# A nanobody against a KEOPS complex subunit

The nanobody covers a helical face of its target, a KEOPS complex subunit from Methanonatronarchaeia, along with part of a neighbouring strand. This surface combines hydrophobic and charged side chains.

Target: MREPEVMGKLELETDSPEVVYGAVEPDNLPNIKTEVTDGKVVFRYTFDNIRQAIASLDDILKCVDVAEEVDSLWK

Starting nanobody: DVQLVESGGGLVQAGGSLGLSCAASGTIYRIYSMGWYRQAPGKQREMVATSLRRRAKMYADSAKGRFTISRDNAKNTVYLQMNSLKPEDTAVYYCNYILVDDDDDDPDYWGQGTQVTVSS

Predicted structure:
Amino acid sequence: MREPEVMGKLELETDSPEVVYGAVEPDNLPNIKTEVTDGKVVFRYTFDNIRQAIASLDDILKCVDVAEEVDSLWK
Amino acid sequence: DVQLVESGGGLVQAGGSLGLSCAASGTIYRIYSMGWYRQAPGKQREMVATSLRRRAKMYADSAKGRFTISRDNAKNTVYLQMNSLKPEDTAVYYCNYILVDDDDDDPDYWGQGTQVTVSS
């Protein structure tokens, strides 16, 4: 039997969920689904292993940091 | 050099709660992943919960809804609150700290482990 896939959900609270969604959704990897629910950005993912999951999700969160920093210039 | 010190393990009855903490000391230039792993007798080490940048959190399915990871960046400390404990949660719990910016041979830092035993 092959190694089990890592499946799960990452919920991100942000003051600007629509801005974050717009910044990350166009560049989503095929194995990540992104949605906005109740003021949160939710990433649903499937990865081959946990280290790949951590690295990939961390990259997305870097993009979120950039998107929010740019957005804060209008606040 | 980073050193990890875990605390909070022990013996608890099923349905009970335990809080684990892990303090990182030393010179820390970047932190992007602090987490908890566990290894039960005869099993491979598995991720329980991981705290990413921006307070984003990952949970194993077995921990979801019962365990809460949190961290205090000012103290370089990660916490695991474990509620509704079951005998199958019995394991040695390890704190883990991962740098990702040099991703080929990034050092993982691990604590020595703390025993959690859940009696039925």

All structures and outcomes here come from computation, with no affinity measured. Numbering runs sequentially along each chain, without an antibody scheme. Each mutant is built on and compared with the current lead, initially the starting nanobody. Substitutions carry forward only if their mutant becomes the lead.

## CDR2 and the helical face

Binder L52 rests against target L57 and L61. Would L52I make the complex more or less stable?

Prediction: Less stable. No reliable binding pose emerges. Isoleucine is similarly hydrophobic but branches nearer the backbone, so shape may matter here.

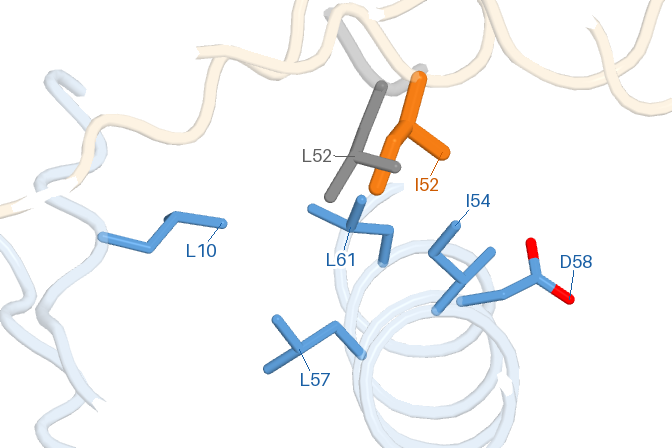
L52I near target L57 and L61, with the old side chain gray, the new one orange and target residues blue. In every panel, a dashed line is a polar contact in that particular model; the text goes by what most predictions agree on, which may be fewer bonds.

Binder A56 touches target L10 and L61. How would A56F affect binding?

Prediction: Negatively, most likely. The mutant finds no convincing placement, perhaps because a phenyl ring needs more room than these leucines leave.

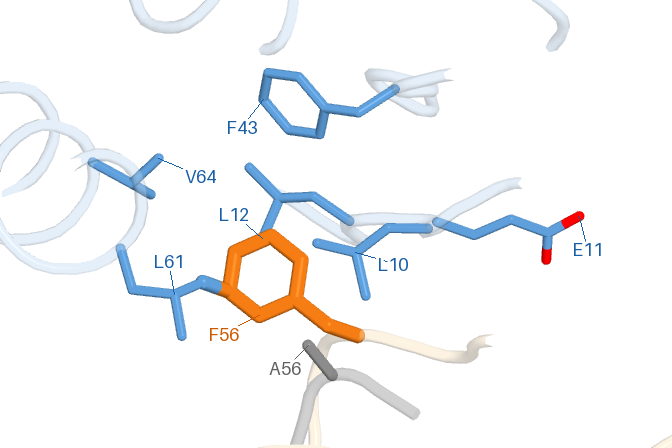
A56F near target L10, L12 and L61.

Binder R53 lies against target D58, L61 and the like-charged K62, forming a salt bridge with D58. Will the R53Q mutant bind worse or better?

Prediction: Worse, with an uncertain pose. Glutamine is polar but neutral, and losing the salt bridge plausibly outweighs any relief from repulsion by K62.

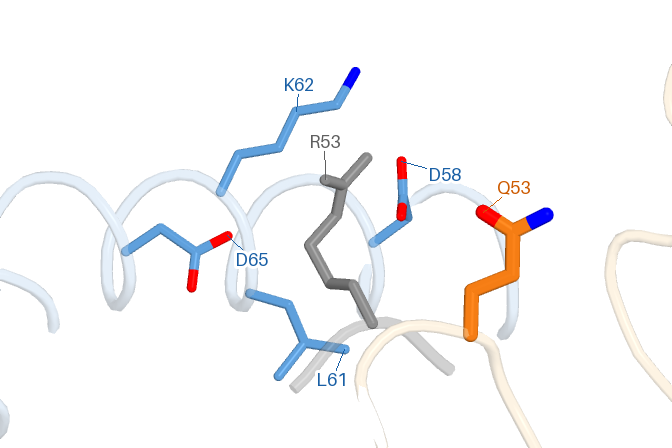
R53Q near target D58, L61 and K62.

## CDR1 and CDR2

Binder Y32 contacts target D58, while binder L52 meets target L57 and L61. Is Y32D/L52T expected to keep, gain or lose binding?

Prediction: Likely to lose binding. No dependable pose forms. Aspartate may repel D58 and threonine offers less hydrophobic surface, but their effects cannot be separated.

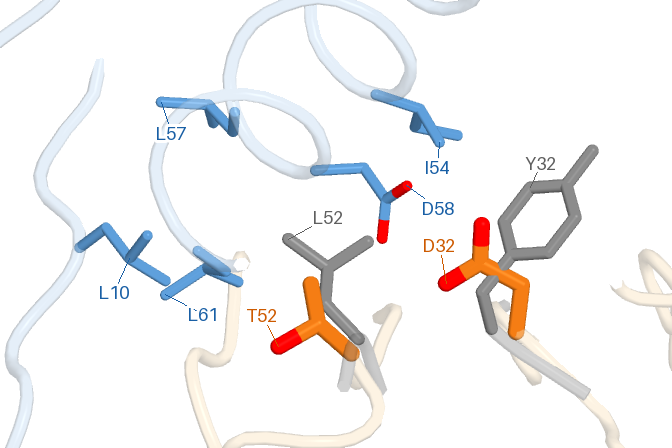
Y32D/L52T laid onto the earlier pose, near target L57, D58 and L61.

Binder R53 pairs with target D58 and reaches along L61 and K62. Would the complex be more or less stable with R53G?

Prediction: Less stable. The modelled placement is unreliable. Removing the side chain presumably sacrifices both charge pairing and packing.

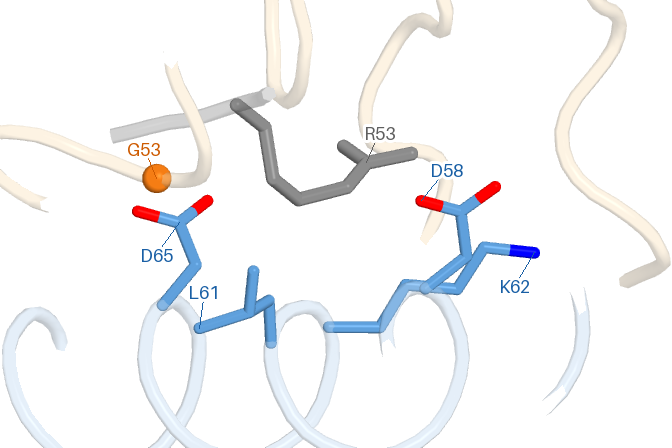
R53G near target D58, L61 and K62.

Binder R54 covers target L61 and V64 and forms salt bridges with D65 and E68; binder A56 touches target L10 and L61. What is the impact of R54F/A56L?

Prediction: Probably negative, and the pose is unresolved. Lost salt bridges at 54, crowding at 56, or both could be responsible.

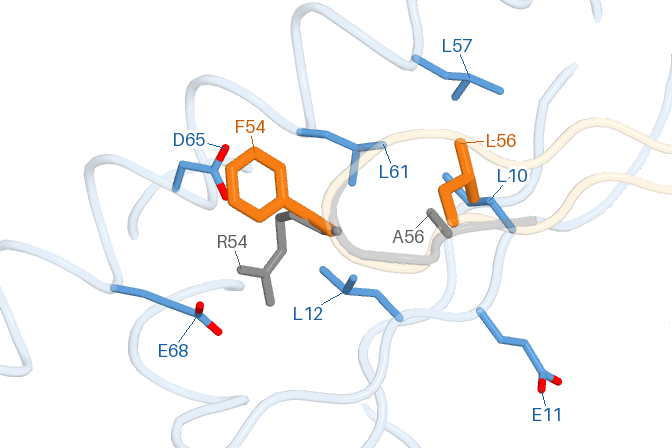
R54F/A56L laid onto the earlier pose, near target L10, L61, D65 and E68.

## CDR3 and the strand edge

Binder A56 sits by target L10 and L61, whereas binder D106 has no consistent target contact. Will A56M/D106Y bind worse or better?

Prediction: Worse. No trustworthy complex appears. Even flexible methionine may be too large at 56, although the tyrosine could also contribute.

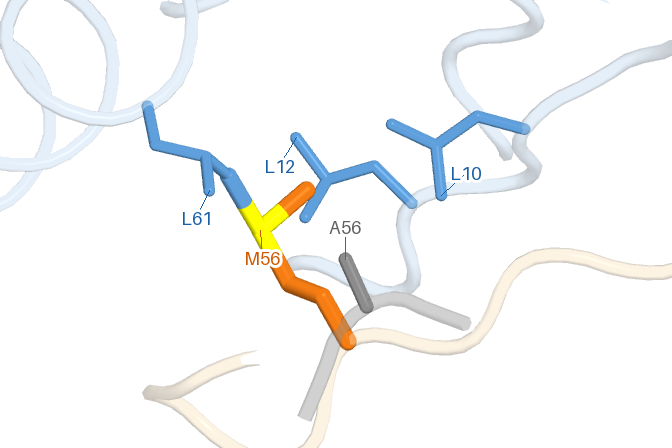
A56M near target L10, L12 and L61.

Binder D108 forms a salt bridge with target R51. Should D108G keep, gain or lose binding?

Prediction: Likely to lose it. The nanobody has no well-defined position. Glycine removes the charge and may also loosen CDR3.

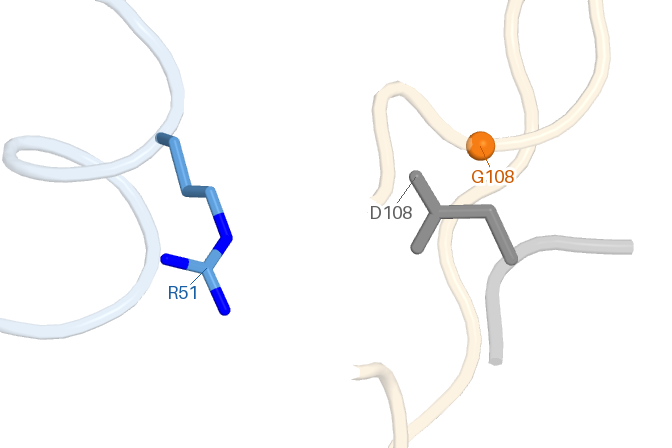
D108G near target R51.

## CDR2 along the helix

Binder L52 contacts target L57 and L61; binder R54 meets target L61, V64, D65 and E68. Would L52A/R54S raise or lower the complex's stability?

Prediction: Lower it, leaving no credible pose. Both side chains shrink, so the cost could lie in hydrophobic packing, salt bridges or both.

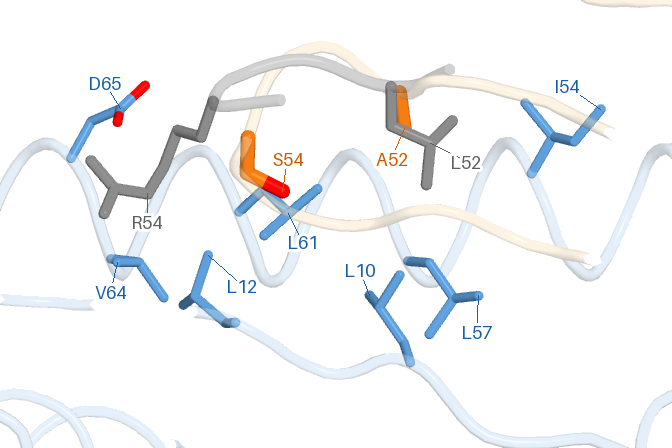
L52A/R54S laid onto the earlier pose, near target L57, L61, V64 and D65.

Binder R53 spans target D58, L61 and K62. How would R53Y affect binding?

Prediction: Negatively, most likely. The docking is uncertain. Tyrosine offers bulk and a hydroxyl, which apparently cannot replace a charge opposite D58.

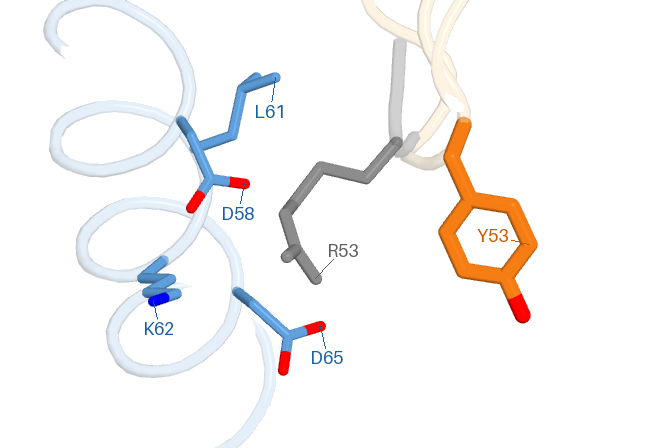
R53Y near target D58, L61 and K62.

Binder R53 both touches target L61 and pairs with D58. Will R53M bind worse or better?

Prediction: Worse. No clear binding mode emerges. Methionine mimics arginine's flexible stem, suggesting that the stem alone is insufficient.

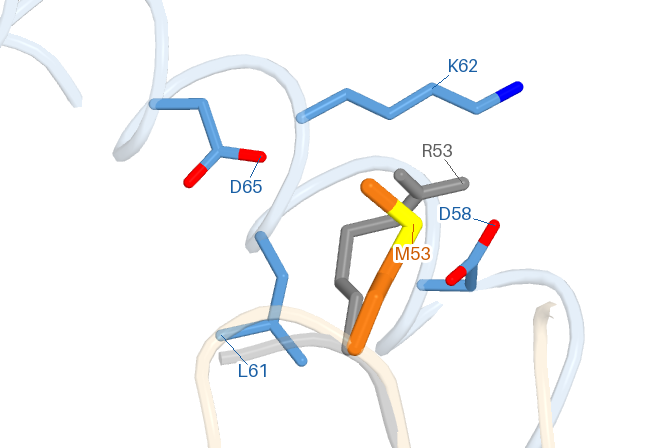
R53M laid onto the earlier pose, near target D58, L61 and K62.

Binder R53 meets target D58, L61 and K62, and binder M58 lies on target I50 and L57. Is R53L/M58Y expected to keep, gain or lose binding?

Prediction: Likely to lose binding, with no settled pose. Losing arginine could suffice to explain this, so tyrosine's own effect remains unknown.

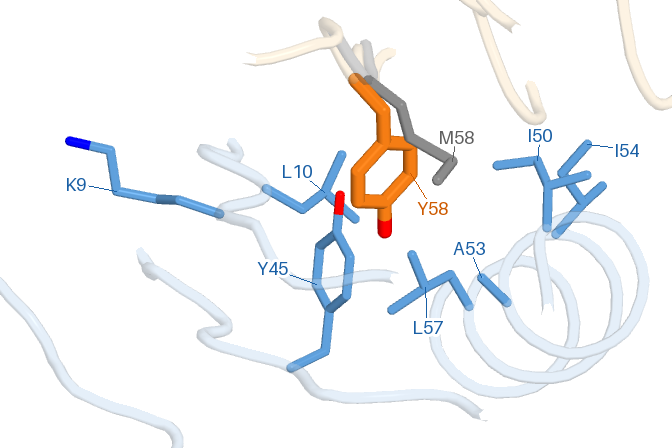
M58Y laid onto the earlier pose, near target I50, I54 and L57.

## CDR1 beside target D58

Binder Y32 leans on target D58. Would Y32K make the complex more or less stable?

Prediction: More stable, and this mutant becomes the current lead. K32 packs against target I54 and D58. Binder I98 also reaches I54, and binder D106 gains a backbone hydrogen bond to target R51, while binder R53 loses its packing against D58. Positive charge probably suits this acidic neighbourhood, although K32 shows no salt bridge in this model.

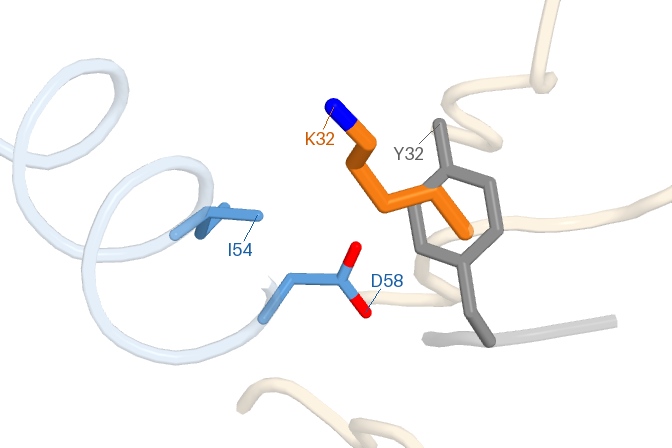
Y32K near target I54 and D58.

Binder K32 now touches target I54 and D58. What is the impact of K32H?

Prediction: Probably negative, so lysine stays. H32 hydrogen-bonds to D58 and binder R53 packs there again, but neither H32 nor binder I98 contacts I54. Shorter, mostly neutral histidine seems a poorer match for this mixed surface.

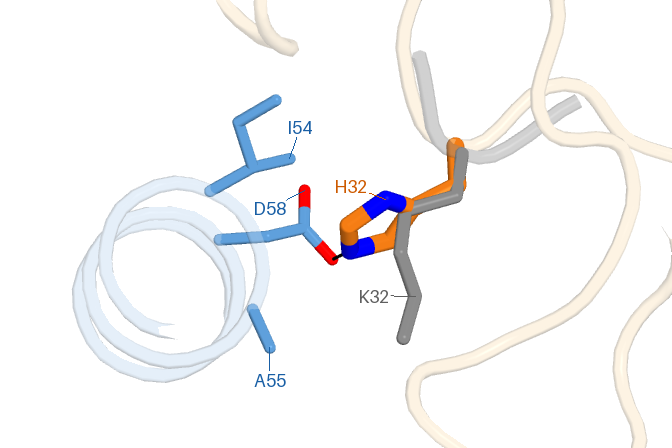
K32H near target I54, A55 and D58.

## CDR2 and CDR3 across the helix and strand

In the current lead, binder R53 forms salt bridges with target D58 and D65 and touches L61 and K62. Will R53I bind worse or better?

Prediction: Far worse. No reliable pose remains. Isoleucine can pair with neither acid, which likely explains the large loss.

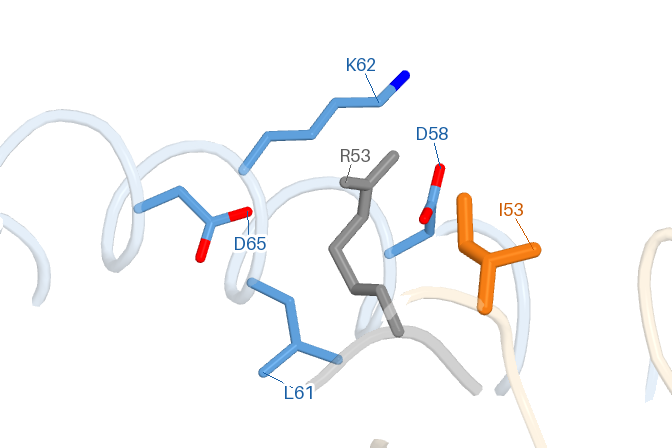
R53I near target D58, L61, K62 and D65.

Binder R54 lies over target L61 and V64 and pairs with D65 and E68. Should R54Y keep, gain or lose binding?

Prediction: Likely to lose binding. Y54 contacts target L12, L61, V64, D65 and E68, hydrogen-bonding to E68. However, both salt bridges disappear, as does the one from binder R53 to D65. Broader packing apparently cannot compensate.

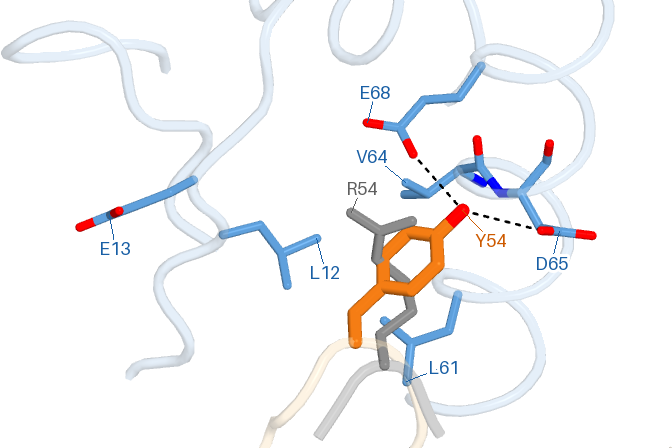
R54Y near target L12, L61, V64, D65 and E68.

Binder A56 touches target L10, and binder D106 has a backbone hydrogen bond to target R51. Would A56G/D106E make the complex more or less stable?

Prediction: Far more stable, making this mutant the current lead. G56 only grazes target L10, E11 and L61, and E106 has no lasting contact. The pose shifts: binder K32 gains a salt bridge to target D58, binder L52 also reaches D58, and binder Q44 moves from target M1 to P4. Binder T50 leaves target I54, and binder R54 leaves target L61. Glycine may let CDR2 settle against the strand, but neither substitution is tested alone, so the credit is uncertain.

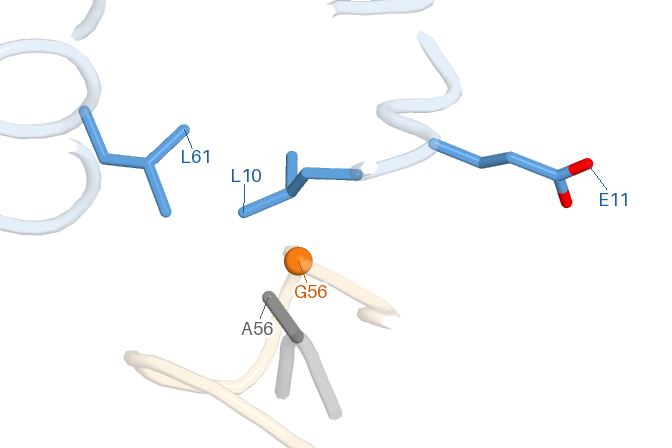
A56G near target L10, E11 and L61.

## What the target wants

The best design overall carries Y32K/A56G/D106E. It is predicted to bind far better than the start, with moderate confidence in its interface.

Final nanobody: DVQLVESGGGLVQAGGSLGLSCAASGTIYRIKSMGWYRQAPGKQREMVATSLRRRGKMYADSAKGRFTISRDNAKNTVYLQMNSLKPEDTAVYYCNYILVDDDDDEPDYWGQGTQVTVSS

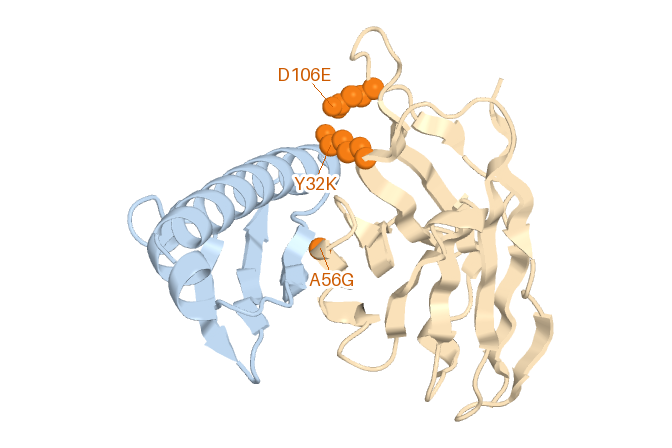
The whole final complex, with the target pale blue, the binder pale orange and side chains that differ from the start as orange spheres.

The predictions favor positive side chains facing the target's acidic helix. In the final model, binder K32 and R53 pair with target D58, and R53 also with D65. Binder R54 is preferred to tyrosine in the earlier pose, though after the shift it is binder R55 that pairs with target D65 and E68.

Hydrophobic side chains cover the adjoining patch: binder L52 on target L57 and L61, binder M47 on target I50, and binder M58 on target L10, Y45, I54 and L57. Along the strand, binder K57, Y59 and D61 make backbone hydrogen bonds with target E11, K9 and M7, respectively. These pairings are modelled but untested by substitution.

The predictions also favor a small residue at binder position 56, with glycine tried only alongside E106. They argue against bulk at 56, neutral replacements for R53 or R54, isoleucine at 52, histidine in place of K32 and, at least in the starting pose, glycine in place of D108.